Changes to an antibody Fv against a putative quinol monooxygenase

Target, a putative quinol monooxygenase from Rhodobacterales: MADPTVRIEGRLICRDRAQADRIAEFLVEHVRLTRAESACLSFEVTRDPADALVFVVSETFVDAAGFAAHKARMVGTVWAEISEGATRDYVVTGLAPADG

Starting Fv, numbered sequentially along each chain: VH: QVQLVQSGAEVKKPGSSVKVSCKASGGIFRFEVISWVRQAPGQGLEWMGRILPIIDTANYAQKFQGRVTITADKSTSTAYMELSSLRSEDTAVYYCAREDEEENYGPRGLTYWGQGTLVTVSS VL: DIQMTQSPSSVSASVGDRVTITCRASQGIDIFLAWYQQTPGKAPKLLIYAASNLQSGVPSRFSGSGSGTDFTLTISSLQPEDFATYYCQQLYTRIYTFGPGTKVDIK

All structures and effects described here were computed, and none was measured by experiment.

1. With heavy-chain Pro107Asp and light-chain Arg94Tyr, the Fv was predicted to bind far less strongly than the starting design, which served as the reference. Pro107 had rested against target Gly76, whereas the aspartate found no steady partner. Tyr94 still lay against target Glu81 and hydrogen-bonded to Glu84, but the arginine's salt bridges to both were gone. The pose shifted, bringing heavy-chain Tyr105 and Arg108 into contact while heavy-chain Glu101 lost its hold on target Thr77 and the Val78 backbone. Either change could have been responsible.

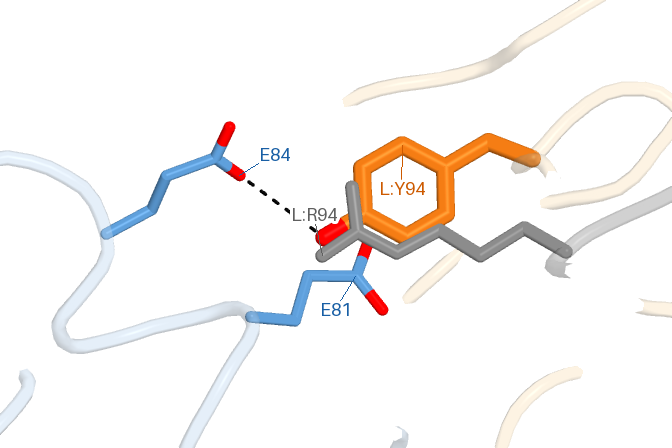
Light-chain Arg94Tyr beside target Glu81 and Glu84, with the old side chain gray, the new one orange and target residues blue. The close-ups each come from a single predicted structure, whose polar contacts are dashed; the text goes by what most predictions agree on, which may be fewer bonds.

2. The predicted affinity of the heavy-chain Leu52Phe and Pro107Leu candidate sank far below the reference. Leu52 had packed against target Val78 and Glu81, and Pro107 against target Gly76, but the new complex could not be modelled reliably. A bulkier ring or the loss of proline's restraint on the loop may have spoiled the fit.

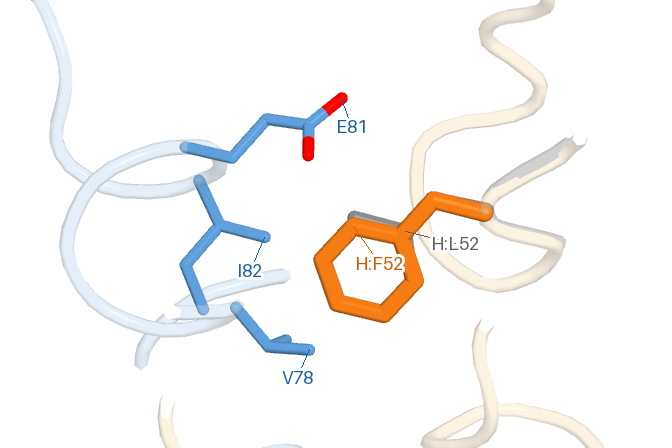
Heavy-chain Leu52Phe, overlaid on the reference pose, with target Val78, Glu81 and Ile82.

3. The candidate with light-chain Phe32Tyr, Leu91His and Arg94Lys looked like a better binder in the prediction and became the reference. Tyr32 kept the contact with target Val75, while neither residue at position 91 touched the target steadily. Lys94 paired with target Glu81 but not Glu84. Heavy-chain Pro107 gained contact with target Thr77, and heavy-chain Glu103 lost a backbone hydrogen bond to target Arg73. These contacts did not readily explain the gain.

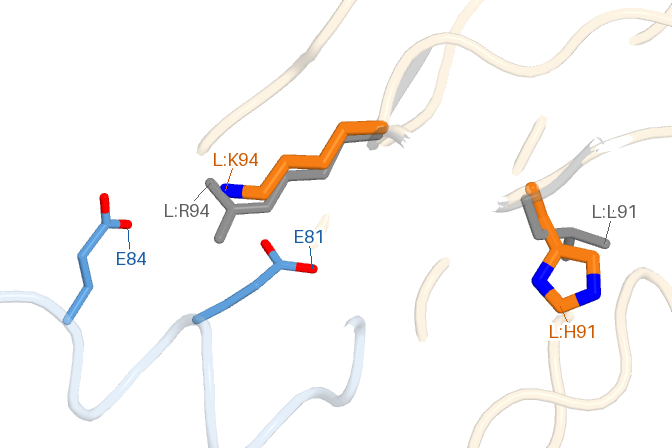
Light-chain Arg94Lys and Leu91His with target Glu81 and Glu84.

4. The heavy-chain Tyr105Phe and Gly106Tyr candidate was predicted to lose affinity and was set aside. In CDR-H3, Tyr105 had only grazed target Arg73, whereas Phe105 settled against target Leu33, Ala36 and Arg73. Tyr106 added little contact, and heavy-chain Glu103 came away from target Ala36. Replacing a flexible glycine may have cost more than the new packing returned.

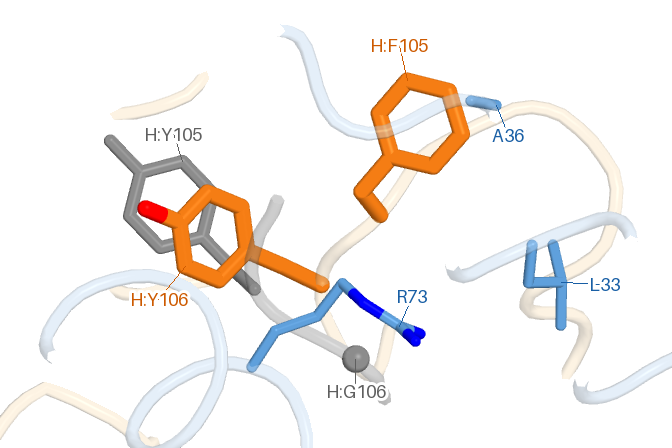
Heavy-chain Tyr105Phe and Gly106Tyr near target Leu33, Ala36 and Arg73, with the old binder overlaid on the new pose.

5. With heavy-chain Val33Arg and Leu52Met and light-chain Lys94Tyr, the Fv was expected to bind less strongly, and the reference stood. Where Val33 had just brushed target Val78, Arg33 packed against target Thr77 and Val78, hydrogen-bonded to the Gly76 backbone and paired with Glu81. Met52 added target Ile82 to the leucine's contacts, but Tyr94 gave up the light-chain salt bridge to target Glu81. That loss, or the cost of stripping water from the new arginine, may have outweighed the extra contacts.

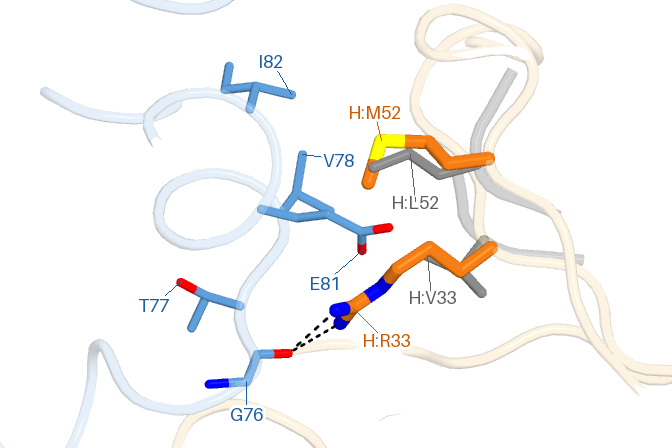
Heavy-chain Leu52Met and Val33Arg with target Gly76, Thr77, Val78, Glu81 and Ile82.

6. The computed affinity of the heavy-chain Phe31Leu, Ile55Val and Pro107Leu candidate fell far below the reference. Phe31 had lain against target Glu25 and Phe26, Ile55 against target Ile82, and Pro107 against target Gly76 and Thr77. No trustworthy pose emerged afterward. Pro107Leu was shared with candidate 2, which cast suspicion on it without isolating it.

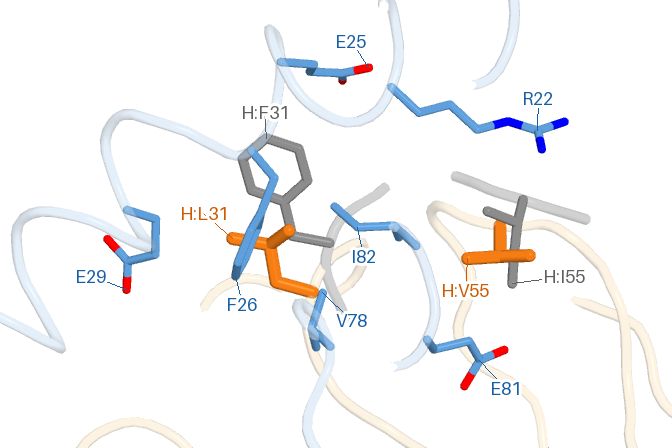
Heavy-chain Phe31Leu and Ile55Val among target residues including Arg22, Glu25, Phe26 and Ile82.

7. The heavy-chain Phe31Leu, Arg50Asn and Asn104Ser candidate was modelled as a far worse binder than the reference. Leu31 kept contact with target Phe26 but not Glu25, and Ser104, like the asparagine, scarcely reached target Arg73. Asn50 lost the arginine's salt bridge to target Glu81, and light-chain Lys94 stopped packing against that same glutamate. Removing a positive partner from this acidic site seemed the likeliest cause.

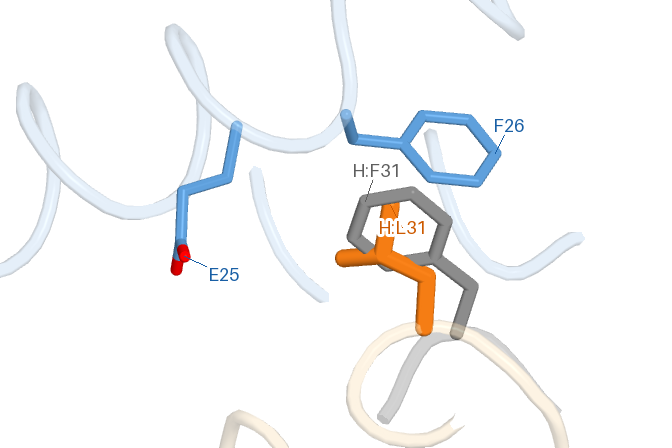
Heavy-chain Phe31Leu with target Glu25 and Phe26.

8. The heavy-chain Phe31Asp candidate was predicted to keep about the affinity of the reference and was not carried forward. Asp31 still met target Phe26 but no longer Glu25, and heavy-chain Arg30 exchanged its salt bridge to target Glu25 for a hydrogen bond to that residue's backbone. Despite its contacts, the CDR-H1 aromatic ring appeared dispensable in this background.

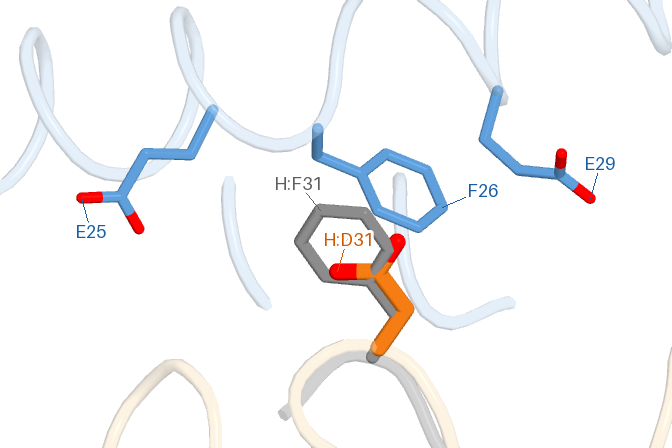
Heavy-chain Phe31Asp with target Glu25, Phe26 and Glu29.

9. With heavy-chain Arg30Tyr, Arg50Tyr and Ile55Tyr, the Fv was predicted to bind far less strongly than the reference. The arginines had formed salt bridges with target Glu25 and Glu81, respectively, and Ile55 had touched target Ile82. The candidate could not be placed on the target with confidence. Losing two complementary charges was a plausible reason, as was crowding by three large rings.

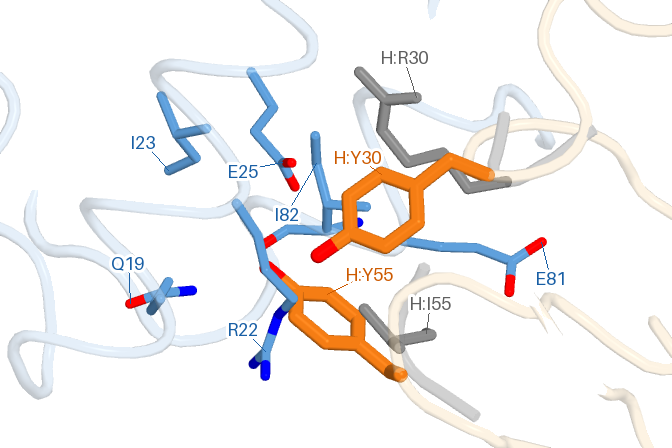
Heavy-chain Ile55Tyr and Arg30Tyr, overlaid on the reference pose, near target Arg22, Glu25, Glu81 and Ile82.

10. The predicted affinity of the light-chain Tyr32Phe and Lys94Arg candidate rose above the reference, which it replaced. Either ring at position 32 lay against target Val75, but Arg94 bridged both target Glu81 and Glu84, where lysine had reached only Glu81. Arginine's broad guanidinium group probably suited two acids on successive turns of the backbone. Both changes restored starting residues, leaving light-chain Leu91His as the only difference from the start. The net advance therefore belonged to that histidine, presumably through an indirect effect.

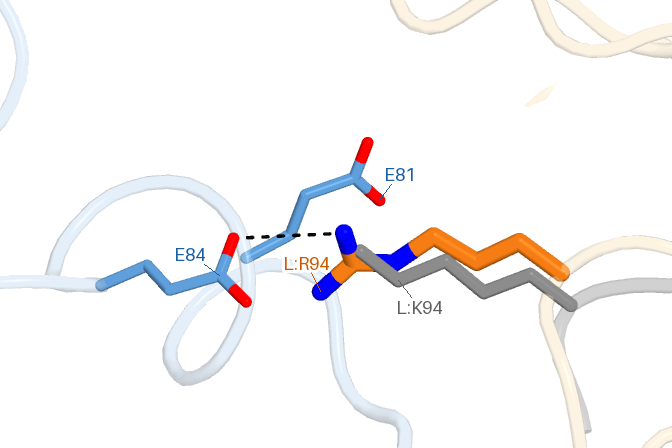
Light-chain Lys94Arg with target Glu81 and Glu84.

11. The heavy-chain Glu101Lys candidate looked like a far worse binder than the reference in the calculation. Glu101 had packed against target Thr77 and hydrogen-bonded to the Val78 backbone. Lysine instead paired with target Glu29, which placed it near the like charge of target Arg32, and heavy-chain Glu103 lost contact with target Ala36 and Glu37. This single change suggested that the glutamate anchored CDR-H3 in a way the new salt bridge could not replace.

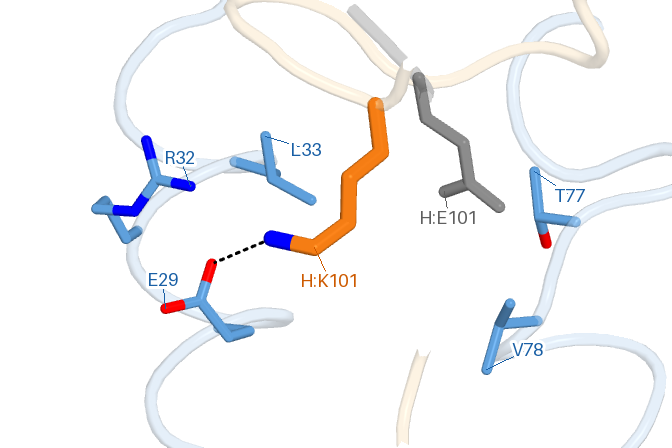
Heavy-chain Glu101Lys with target Glu29, Arg32, Leu33, Thr77 and Val78.

12. The candidate with heavy-chain Ile54Tyr and Glu103Met and light-chain Arg94Asp was predicted to lose a great deal of affinity and was dropped. Ile54 had contacted target Arg22 and Glu25, and Glu103 had contacted target Ala36 and Glu37. Asp94 put a negative charge where arginine had paired with target Glu81 and Glu84. Repulsion was a reasonable guess, but there was no dependable pose to check it against.

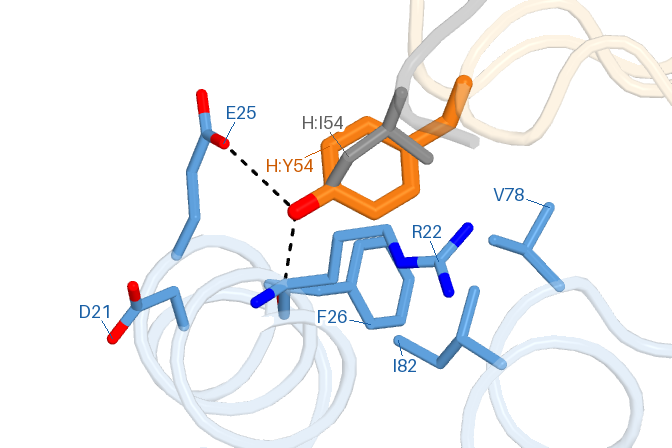
Heavy-chain Ile54Tyr among target residues including Arg22, Glu25 and Phe26.

13. With heavy-chain Glu32Tyr, the Fv was expected to bind more strongly, and it became the reference. The glutamate had made no lasting contact, and the tyrosine only skimmed target Glu29, while heavy-chain Ile54 gained packing against target Phe26. With so little direct contact, the benefit may have come from removing a negative charge near an acidic helix or from seating the neighbouring loop better.

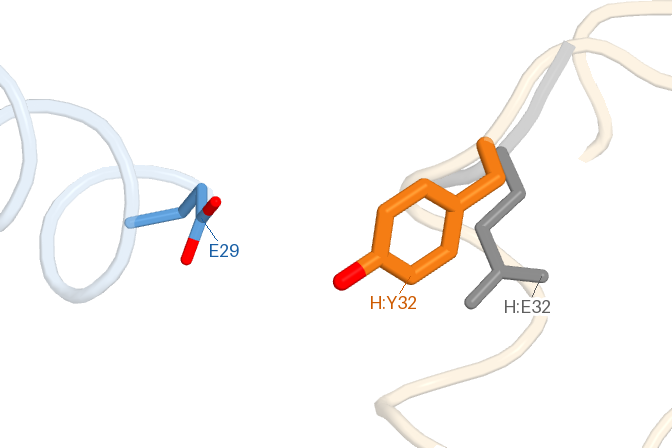
Heavy-chain Glu32Tyr with target Glu29.

14. The computed affinity of the light-chain Phe32Tyr candidate stayed about level with the reference, so phenylalanine was kept. Both CDR-L1 rings rested on target Val75, and the hydroxyl apparently added nothing. This supported Lys94Arg as the useful light-chain change in candidate 10.

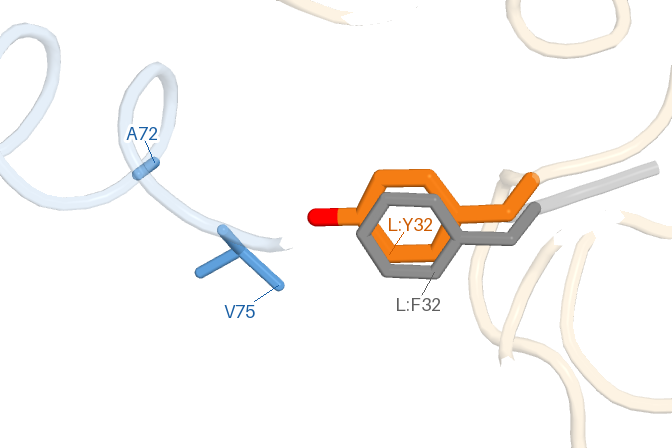
Light-chain Phe32Tyr with target Ala72 and Val75.

15. The heavy-chain Asn104Ser candidate was modelled as neither a better nor a worse binder, and the reference was retained. Both small polar side chains made only glancing contact with target Arg73. The tolerance suggested that this change had contributed little to the drop in candidate 7.

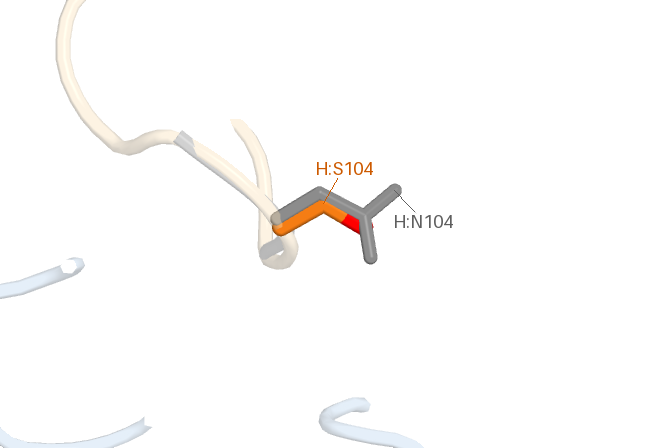
Heavy-chain Asn104Ser, with no target residue close enough to be drawn.

16. The heavy-chain Phe31Val and Asn104Glu candidate was predicted to lose affinity and was not kept. In this reference, Phe31 spanned target Glu25, Phe26, Val28 and Glu29, of which valine reached only Phe26. Glu104 remained at the fringe of target Arg73. Lost packing may have mattered, but aspartate had earlier been tolerated at heavy-chain position 31, so valine's branched shape or the added charge at 104 could also have been responsible.

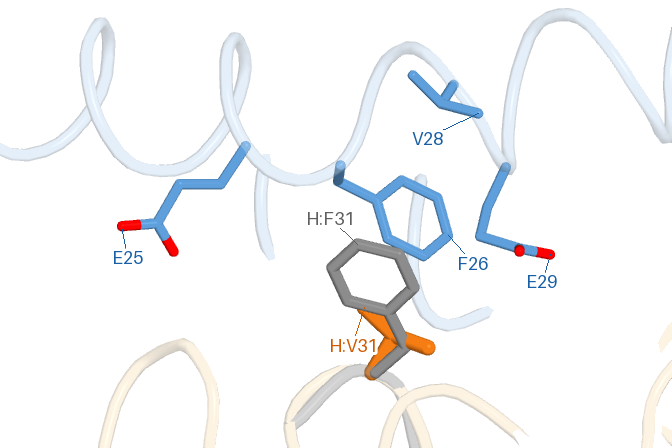
Heavy-chain Phe31Val with target Glu25, Phe26, Val28 and Glu29.

17. With heavy-chain Tyr32Arg, Ile54Pro and Asn104Arg, the Fv was predicted to bind far less strongly than the reference. The arginine at 32 turned a faint contact with target Glu29 into a salt bridge, and Arg104 hardly engaged target Arg73. Pro54 kept target Arg22 but lost Phe26. Heavy-chain Ile55 left target Glu81, and heavy-chain Phe31 traded target Val28 and Glu29 for Arg22 and Val78. Proline may have distorted CDR-H2, although the three effects could not be separated.

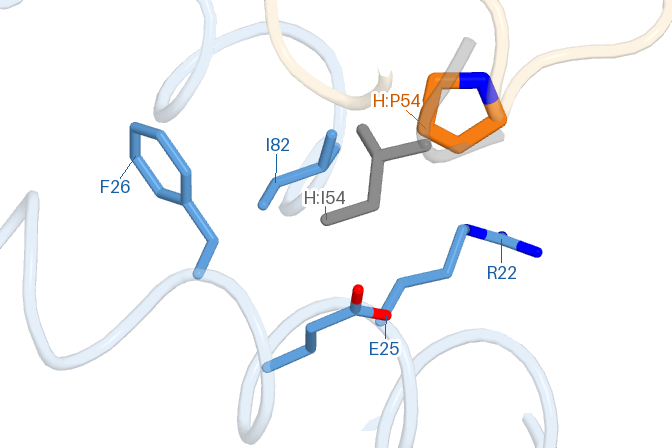
Heavy-chain Ile54Pro with target Arg22, Glu25, Phe26 and Ile82.

The best design was candidate 13, which differed from the start by light-chain Leu91His and heavy-chain Glu32Tyr. It was predicted to bind far better than the starting Fv, with a confidently modelled interface.

Final sequence: VH: QVQLVQSGAEVKKPGSSVKVSCKASGGIFRFYVISWVRQAPGQGLEWMGRILPIIDTANYAQKFQGRVTITADKSTSTAYMELSSLRSEDTAVYYCAREDEEENYGPRGLTYWGQGTLVTVSS VL: DIQMTQSPSSVSASVGDRVTITCRASQGIDIFLAWYQQTPGKAPKLLIYAASNLQSGVPSRFSGSGSGTDFTLTISSLQPEDFATYYCQQHYTRIYTFGPGTKVDIK

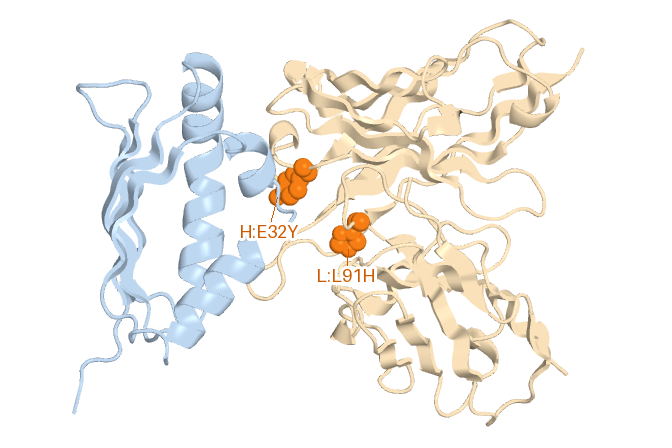
The whole final complex, with the target pale blue, the binder pale orange and the side chains that differ from the start as orange spheres.

The predictions favored positive side chains facing the target's acids: heavy-chain Arg50 at target Glu81, light-chain Arg94 across target Glu81 and Glu84, and, less certainly, heavy-chain Arg30 at target Glu25. The clearest single preference was for glutamate over lysine at heavy-chain position 101, where it could accept a hydrogen bond from the target Val78 backbone.

Around these, the favored design kept aliphatic heavy-chain Leu52, Ile54 and Ile55 against the target helices bearing Arg22, Phe26, Val78 and Ile82. Heavy-chain Pro107 lay against target Gly76 and Thr77, and heavy-chain Glu103 against target Ala36 and Glu37. Either phenylalanine or tyrosine at light-chain position 32 suited target Val75. Heavy-chain Phe31 packed broadly, though aspartate had matched it in an earlier background. The two lasting gains, light-chain His91 and heavy-chain Tyr32, came at positions with little or no direct contact.

The predictions disfavored candidates that removed the positive charge at heavy-chain 50 or light-chain 94, replaced heavy-chain Pro107, or put aromatic rings or proline into CDR-H2, although each of these was tried only alongside other changes. They also gave no net reward for new salt bridges or packing when established contacts were lost in exchange.